Designing a minibinder against 3-hydroxyacyl-[acyl-carrier-protein] dehydratase

The target is 3-hydroxyacyl-[acyl-carrier-protein] dehydratase from Chitinophaga.

Target sequence: MLENSFYTITQEERGDNSIAVTVRLDAGHSIFAGHFPGQPVVPGVCMMQIVKELLDKGTAQNTLLRHGSNIKFLNFIDPVKQPEVNITVQYVAQPDASWKVSANIRFGEIIFFKFQGNFISQTT

Starting binder: SKERREQLNFLFKIFVGQPGGLQILKEKYGEEFEKFLEPYKEILKDLLDKEEYEEFIKYLKEEWKKNN

The predicted pose of the binder on its target:
């Protein structure tokens, strides 16, 4: 769980099949010591985990990444220079109990990250 | 299988990011793959099912060895 550690949500808006947030990144998080010494950059794996955590919040489910169909790292996120970003996750229930997911991270007109893929709900 | 290979390549791209990302990581950690991996283990376990996690860790470790 990265929420309230790697990032905090400062604003949240929900649609029927979407969640949009403003987050503040913690540039002092221990992950940045290794990624990368002297040049903090948000790891792609952290971006994906944030997408999963927002998806779980929006669907009230516990999901796992099943498949990524498209991913674009358009601009590096330096949490010192860019402490706030906007994240949007859109999701559509599929007949096979999975979720078709589209997500992006941006600030103003700058787009940092785009993702399309599929998550599956854990049922137990 | 073809779908498993595609998924591993996608996860690899997420993990190393840009081209040359693995090289940068190996230059910082050298032979200390486990030390490099440690901050990401819980994230990957939360993101992937158990079988996919174990398969990806094995794959990543093999890729780490190829260029050392």
């Amino acid at each position: 769980m990265l929420e309230n550690s790697f990032y905090t949500i400062t604003q949240e808006e929900r649609g029927d099949n979407s969640i949009a947030v403003t987050v503040r990144l913690d540039a002092g998080h221990s992950i940045f010591a290794g990624h990368f010494p002297g040049q903090p950059v948000v790891p792609g794996v952290c971006m994906m985990q944030i997408v999963k955590e927002l998806l779980d919040k929006g669907t009230a489910q516990n999901t796992l990444l099943r498949h990524g169909s498209n991913i674009k790292f358009l601009n590096f996120i330096d949490p010192v220079k860019q402490p706030e970003v906007n994240i949007t996750v859109q999701y559509v229930a599929q007949p096979d109990a999975s979720w078709k997911v589209s997500a992006n991270i941006r600030f103003g007109e700058i787009i940092f990250f785009k993702f399309q893929g599929n998550f599956i709900s854990q049922t137990t | 299988s073809k779908e498993r290979r595609e998924q591993l390549n996608f996860l690899f791209k997420i993990f190393v990011g840009q081209p040359g990302g693995l090289q940068i990581l190996k230059e910082k950690y050298g032979e200390e793959f486990e030390k490099f991996l440690e901050p990401y283990k819980e994230i990957l376990k939360d993101l992937l099912d158990k079988e996919e996690y174990e398969e990806f860790i094995k794959y990543l470790k093999e890729e780490w060895k190829k260029n050392n």

Every structure, contact and ranking below was computed by modelling the binder on its target; none was measured in the laboratory.

1. The first step paired Q18->N with D49->S. Q18 lies in the loop after the binder's helix 1 and packed on the target's F76; D49, in a loop after helix 3, only brushed target L64. Predicted binding was essentially unchanged, so the starting design remained the reference. N18 still packed on F76 and S49 still grazed L64. Both replacements are polar and kept the old contacts, which probably explains the small effect.

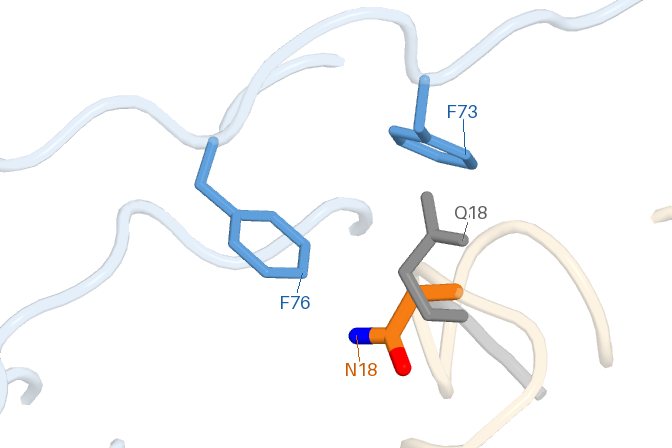
Q18->N beside target residues F73 and F76, with the old side chain in gray, the new one in orange and the target's residues in blue. Each close-up shows one of several predicted models, with close polar atoms joined by dashes; the text counts only contacts that most of the models share.

2. Next came L11->A in helix 1, Y29->L in helix 2 and I43->W in helix 3. L11 and Y29 had only marginal contact, with target L65 and G34 respectively, while I43 packed on the target's L2, V45 and Q49. Predicted affinity fell sharply, and the starting design was kept. The model no longer placed the binder reliably, so there are no new contacts to interpret. Tryptophan is much bulkier than isoleucine and may have crowded the site at 43, but the three substitutions cannot be separated.

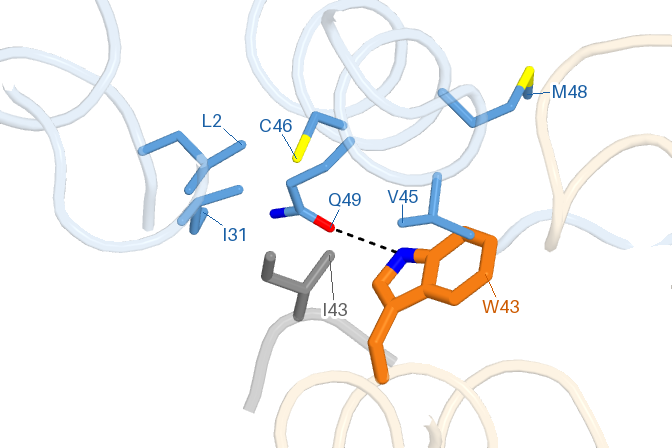
I43->W near target residues L2, V45, M48 and Q49.

3. This step combined F15->I, L44->M and L47->N. F15 and L44 both packed on target V45. L47 packed on the target's M48, K52 and L65, and its backbone hydrogen-bonded with that of L65. The variant ranked far worse than the best design so far, still the starting one, and again lacked a dependable placement. One plausible contributor is N47, which puts a polar side chain where a greasy one had been packed, though the other two changes may share the blame.

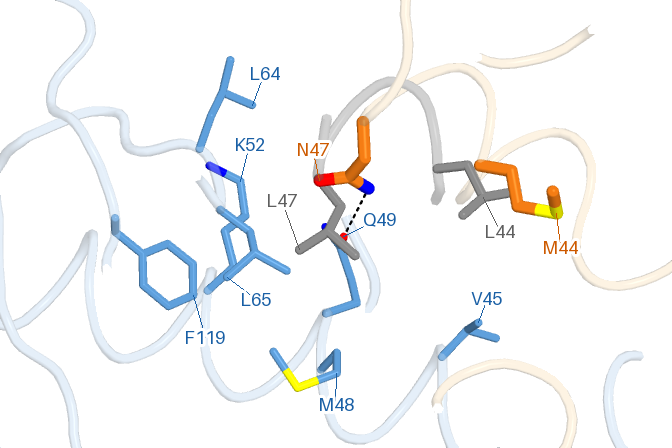
L47->N and L44->M, drawn with target residues V45, M48, K52 and L65.

4. Three substitutions followed: Q7->K, F10->S and L25->I. Q7's side chain hydrogen-bonded to the backbone of target R66, F10 packed on the target's G68, I71 and F115, and L25, in helix 2, packed on target F36. The variant ranked about level with the starting design, which stayed in place. K7 now packed against R66, S10 hydrogen-bonded to the backbone of G68, and I25 kept F36. The new polar contact at 10 may have partly offset the lost aromatic packing.

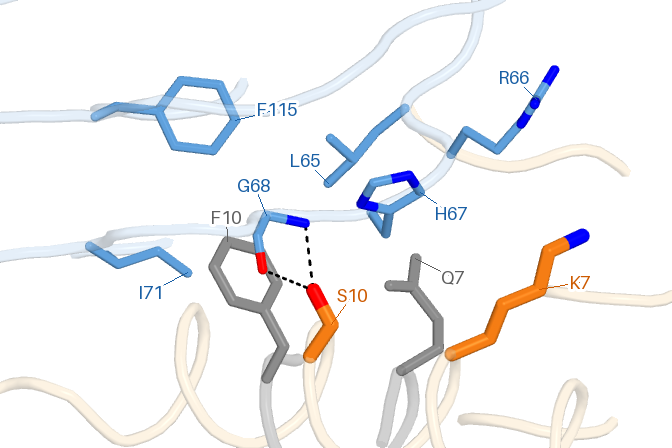
F10->S and Q7->K around target residues R66, G68, I71 and F115.

5. Here F10->L was joined by K13->V. F10 had the same three packing partners as before, and K13, one helical turn along, packed on target I71. Predicted affinity was about the same, and neither substitution was carried forward. L10 held on to I71 but lost G68 and F115; V13 made only slight contact with target F73. Leucine is still greasy, so it probably preserved enough of the packing over I71.

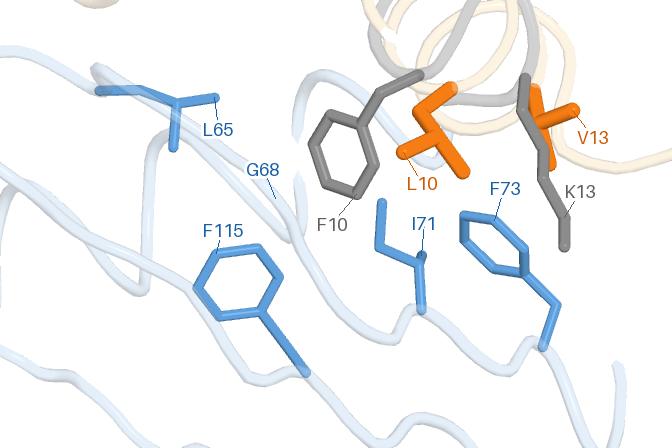
F10->L and K13->V near target residues G68, I71, F73 and F115.

6. F10->L appeared again, this time with L44->I and L47->I. The leucines at 44 and 47 covered target V45 and the M48, K52 and L65 patch, respectively. Predicted binding was reduced, and the starting design remained the best so far. I47 kept M48, L65 and the backbone pairing, exchanging K52 for Q49, but I44 hardly met V45. Isoleucine is as greasy as leucine but differently shaped, so a poorer fit in helix 3 is a reasonable guess.

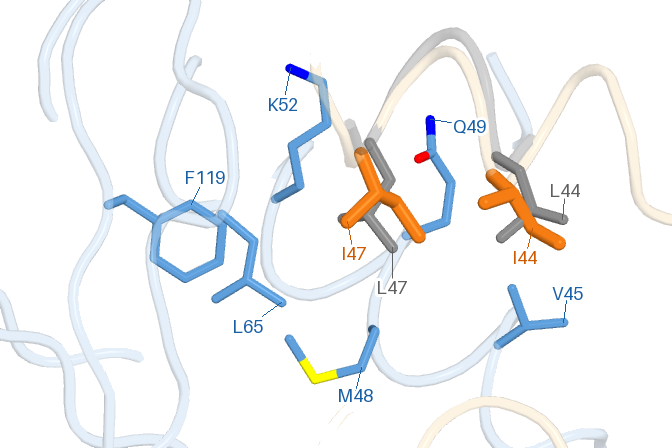
L47->I and L44->I with target residues V45, M48, Q49, K52 and L65.

7. Three helix 1 positions changed together: Q7->E, F10->A and K13->S. As before, Q7 bonded to the R66 backbone, F10 packed on G68, I71 and F115, and K13 packed on I71, all on the target. The variant ranked worse, and the starting design was retained. E7 found hydrogen bonds to target H67 and the backbone of G68, yet A10 barely reached F73, S13 touched nothing steadily, and the neighbouring I14 lost V45 and M48. Trimming two side chains at once probably left this helix poorly packed.

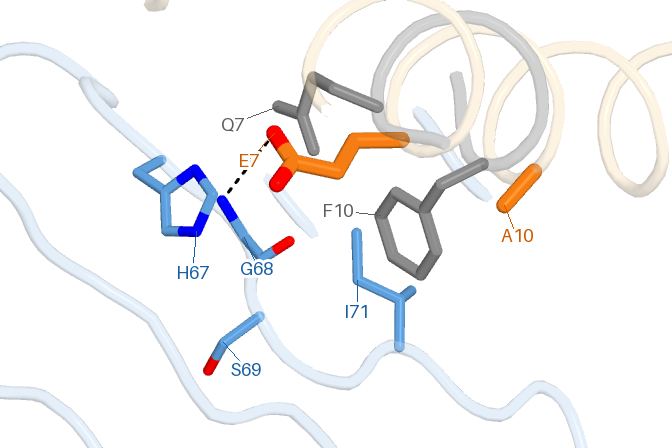
Q7->E and F10->A near target residues H67, G68 and I71, with the old binder laid onto the new pose.

8. In helix 3, F36->Y was combined with Y40->F. The binder's F36 had no steady target contact, whereas Y40 packed on the target's P43 and V45. Predicted binding improved, and both substitutions were carried forward. Y36 now packed on target H35, while F40 kept P43 and V45 and added I31 and H35. Losing a polar hydroxyl at 40 may suit these largely nonpolar surroundings, but the two effects were not isolated.

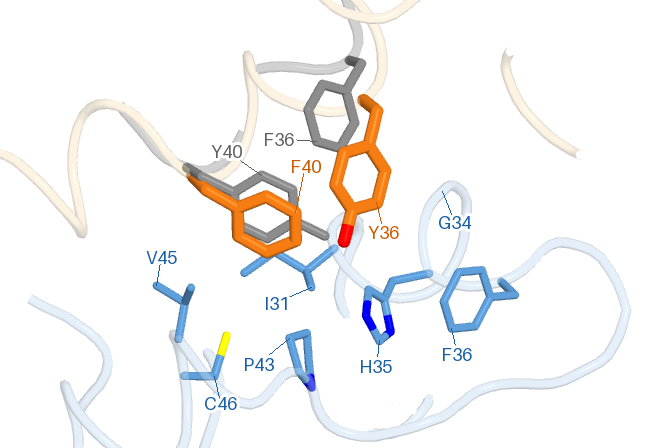
Y40->F and F36->Y among target residues I31, H35, P43 and V45.

9. On this updated design, the substitutions were F15->M, D46->N and D49->M. F15 packed on target V45. D46 packed on the target's M1, Q49 and K52 and hydrogen-bonded to Q49, but also sat near the like-charged E53; D49 grazed L64. Predicted affinity barely moved, so the design from step 8 stood. M15 kept V45, N46 kept its packing and the Q49 bond, and M49 packed on L64. Asparagine removes the repulsion from E53 but also the attraction to K52, which might roughly cancel.

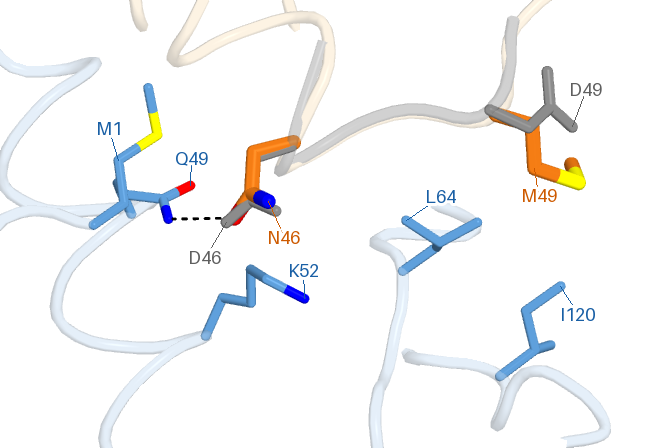
D46->N and D49->M beside target residues M1, Q49, K52 and L64.

10. This step brought L25->Y and Y29->R in helix 2, with D49->G in the loop. L25 packed on target F36, Y29 packed on G34 and hydrogen-bonded to its backbone, and D49 only skimmed L64. Predicted binding was unchanged, and none of the three was kept. Y25 and R29 both lost steady contact with the target, while the binder's L48 and E52 picked up contacts with R66. Those gains may have compensated for the losses in helix 2.

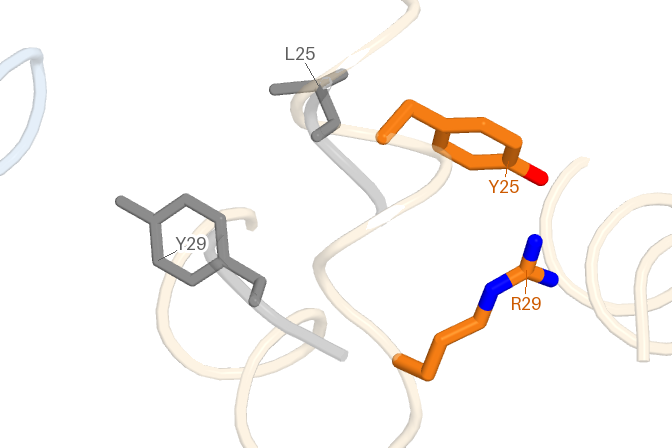
Y29->R and L25->Y, with the old binder laid onto the new pose and no target residue close enough to be drawn.

11. L25->V, K28->I and P39->I were made together. L25 and K28 both packed on target F36, and P39, near the start of helix 3, had no steady contact. The variant ranked higher, and all three substitutions joined the best design so far. V25 and I28 stayed on F36, while I39 packed on the target's I31 and G34. Greasy side chains at 28 and 39 plausibly suit this nonpolar surface, although F15 and F40 each lost a contact.

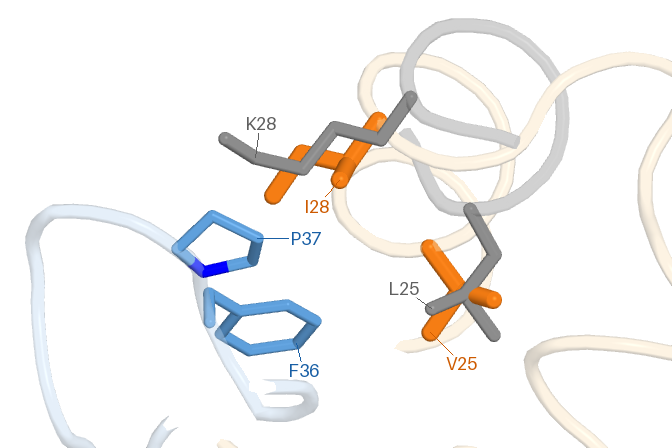
K28->I and L25->V near target residues F36 and P37.

12. Q18->I, I24->V and V25->R were tried next. Q18 now hydrogen-bonded to target H35 and packed on F36 and F76; I24 and V25 both packed on F36. Predicted affinity stayed about the same, leaving the design from step 11 as the reference. I18 packed on F73 and F76, with its backbone bonded to H35. V24 lost steady contact, but R25 kept F36 and bonded to H35. The new contacts may have made up for those lost.

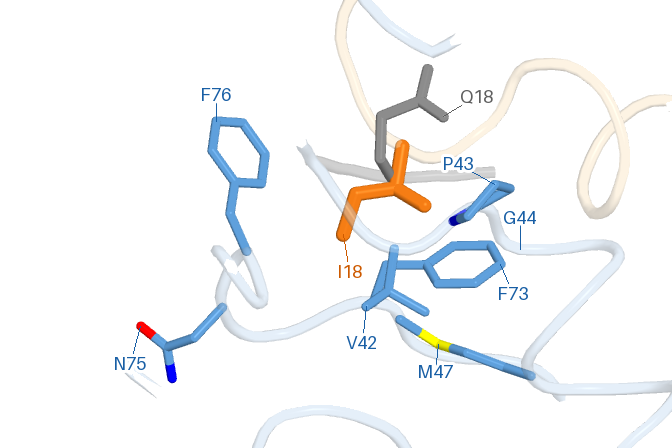
Q18->I surrounded by target residues V42, P43, G44, F73 and F76.

13. The substitutions were I14->V in helix 1, G21->A in helix 2 and E32->R in a loop. I14 packed on the target's V45, M48 and I71; G21 and E32 had no steady contact. Predicted binding improved, and all three were carried forward. V14 kept V45 and M48 and paired its backbone with V45's, A21 came just within reach of F36, and R32 still touched nothing. Q18, itself unchanged, now bonded to the backbones of V42 and G44. The smaller valine may have let helix 1 sit better, but this remains a guess.

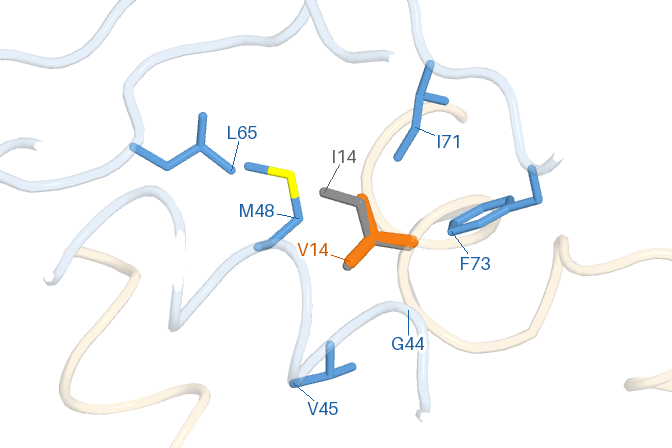
I14->V near target residues G44, V45, M48 and I71.

14. G17->I, I24->V and D46->H formed the next set. G17 barely met target F73, I24 packed on F36, and D46's side chain now hydrogen-bonded to the backbone of M1. The variant ranked far lower, and the design from step 13 was kept. I17 and V24 held the old contacts, but H46 made only faint ones, and helix 1 lost K13's packing on I71 and V14's backbone bond. Losing the acidic side chain at 46 may have contributed; the contacts alone do not account for so large a drop.

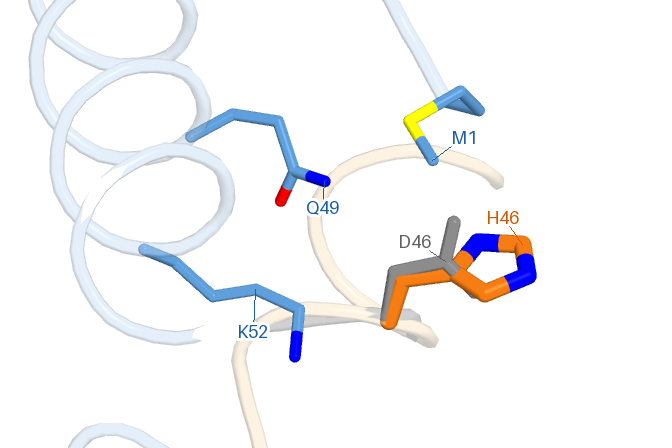
D46->H with target residues M1, Q49 and K52.

15. Y29->L was paired with D46->N. Y29 hydrogen-bonded to the backbone of target G34, and D46 to that of M1. Predicted affinity fell plainly, so the best design so far was unchanged. L29 made no steady contact, and N46 turned to Q49, with a hydrogen bond and packing. Q18 also lost its bond to G44. Leucine cannot replace tyrosine's hydrogen bond, which may be part of the cost.

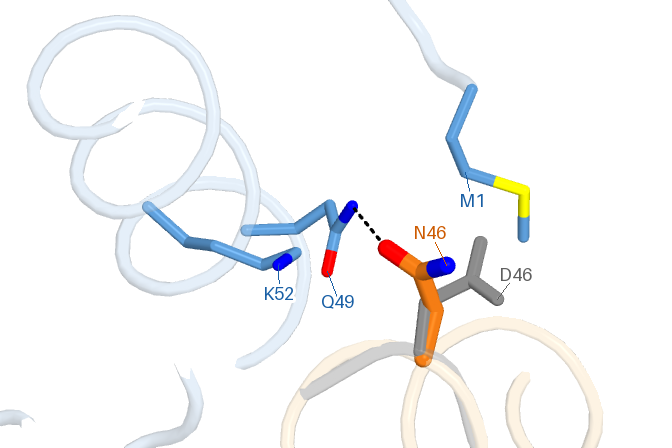
D46->N with target residues M1, Q49 and K52.

16. Q7->N, Q18->N and E52->P came together. Q7 bonded to the backbone of target R66; Q18 bonded to the backbones of V42 and G44 and packed on P43, F73 and F76; E52, in helix 4, scarcely touched L65 and R66. Predicted binding was greatly reduced, and the binder had no reliable placement, so nothing was carried forward. Asparagine is shorter than glutamine and may not span the same distances. That would fit step 1, where Q18 had no such bonds to lose.

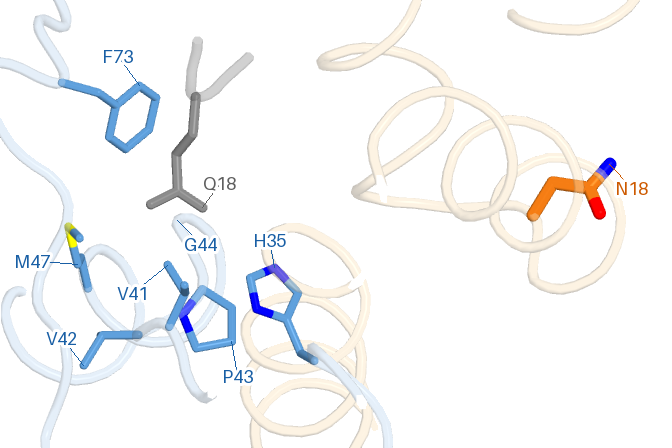
Q18->N near target residues V42, P43, G44 and F73, with the variant laid onto the earlier design's pose.

17. K13->F, P19->W and D46->Y introduced three aromatic residues. K13 packed on target I71, P19 lightly touched F73 and F76, and D46 bonded to the backbone of M1. The variant ranked far worse, again without a trustworthy placement, and the design from step 13 stayed ahead. Three large rings at once may have been too bulky for the interface, and D46->Y also removed a negative charge.

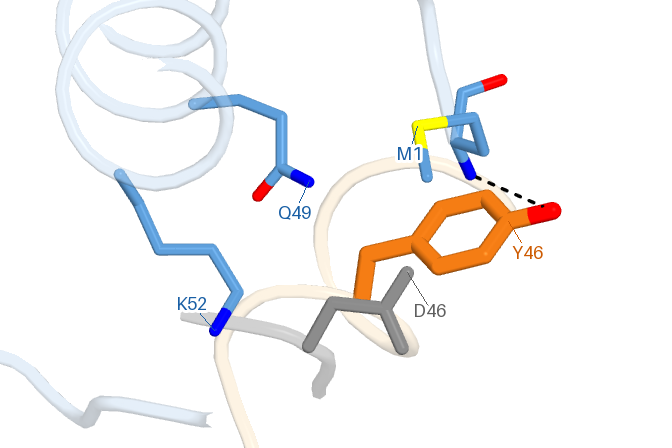
D46->Y with target residues M1, Q49 and K52.

The best design overall is therefore the one from step 13, carrying I14->V, G21->A, L25->V, K28->I, E32->R, F36->Y, P39->I and Y40->F. Its predicted affinity is far higher than that of the starting design.

Final binder: SKERREQLNFLFKVFVGQPGALQIVKEIYGERFEKYLEIFKEILKDLLDKEEYEEFIKYLKEEWKKNN

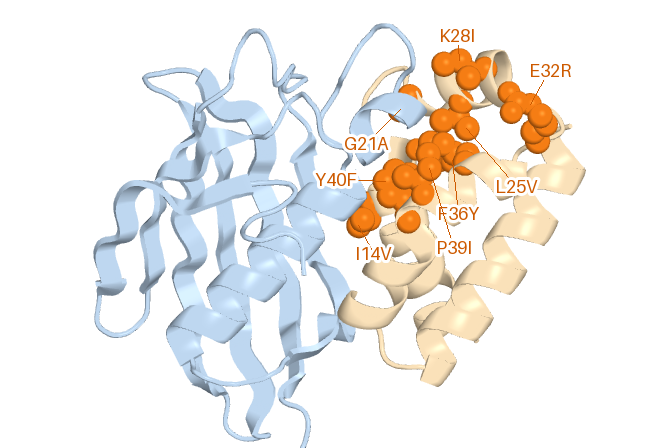
The whole final complex, with the target in pale blue, the binder in pale orange and the side chains that differ from the start as orange spheres.

What this target wants from a binder

The predictions favor a greasy face on helix 3. I43, L44 and L47 cover target V45, M48 and L65, and every set that altered them ranked lower, though always with other changes. Keep leucine at 44 and 47, and avoid a polar residue at 47 or tryptophan at 43. F40, I39 and I28 extend this nonpolar contact toward P43, I31 and F36, and Y36 adds packing on H35.

On helix 1, V14 suits V45 and M48. Position 10 accepted leucine or serine in some sets, so phenylalanine is not strictly required, but avoid stripping 10 and 13 together. Glutamine at 7 and 18 can reach the target's backbone; shortening both coincided with a large predicted loss, alongside E52->P.

Aspartate is the safer choice at 46: asparagine was neutral once, but later sets replacing it all ranked lower. Positions 25 and 49 tolerated varied side chains and offer room for change. The evidence at 24 and 29 is mixed. Since substitutions always came in groups, each of these preferences would need testing alone.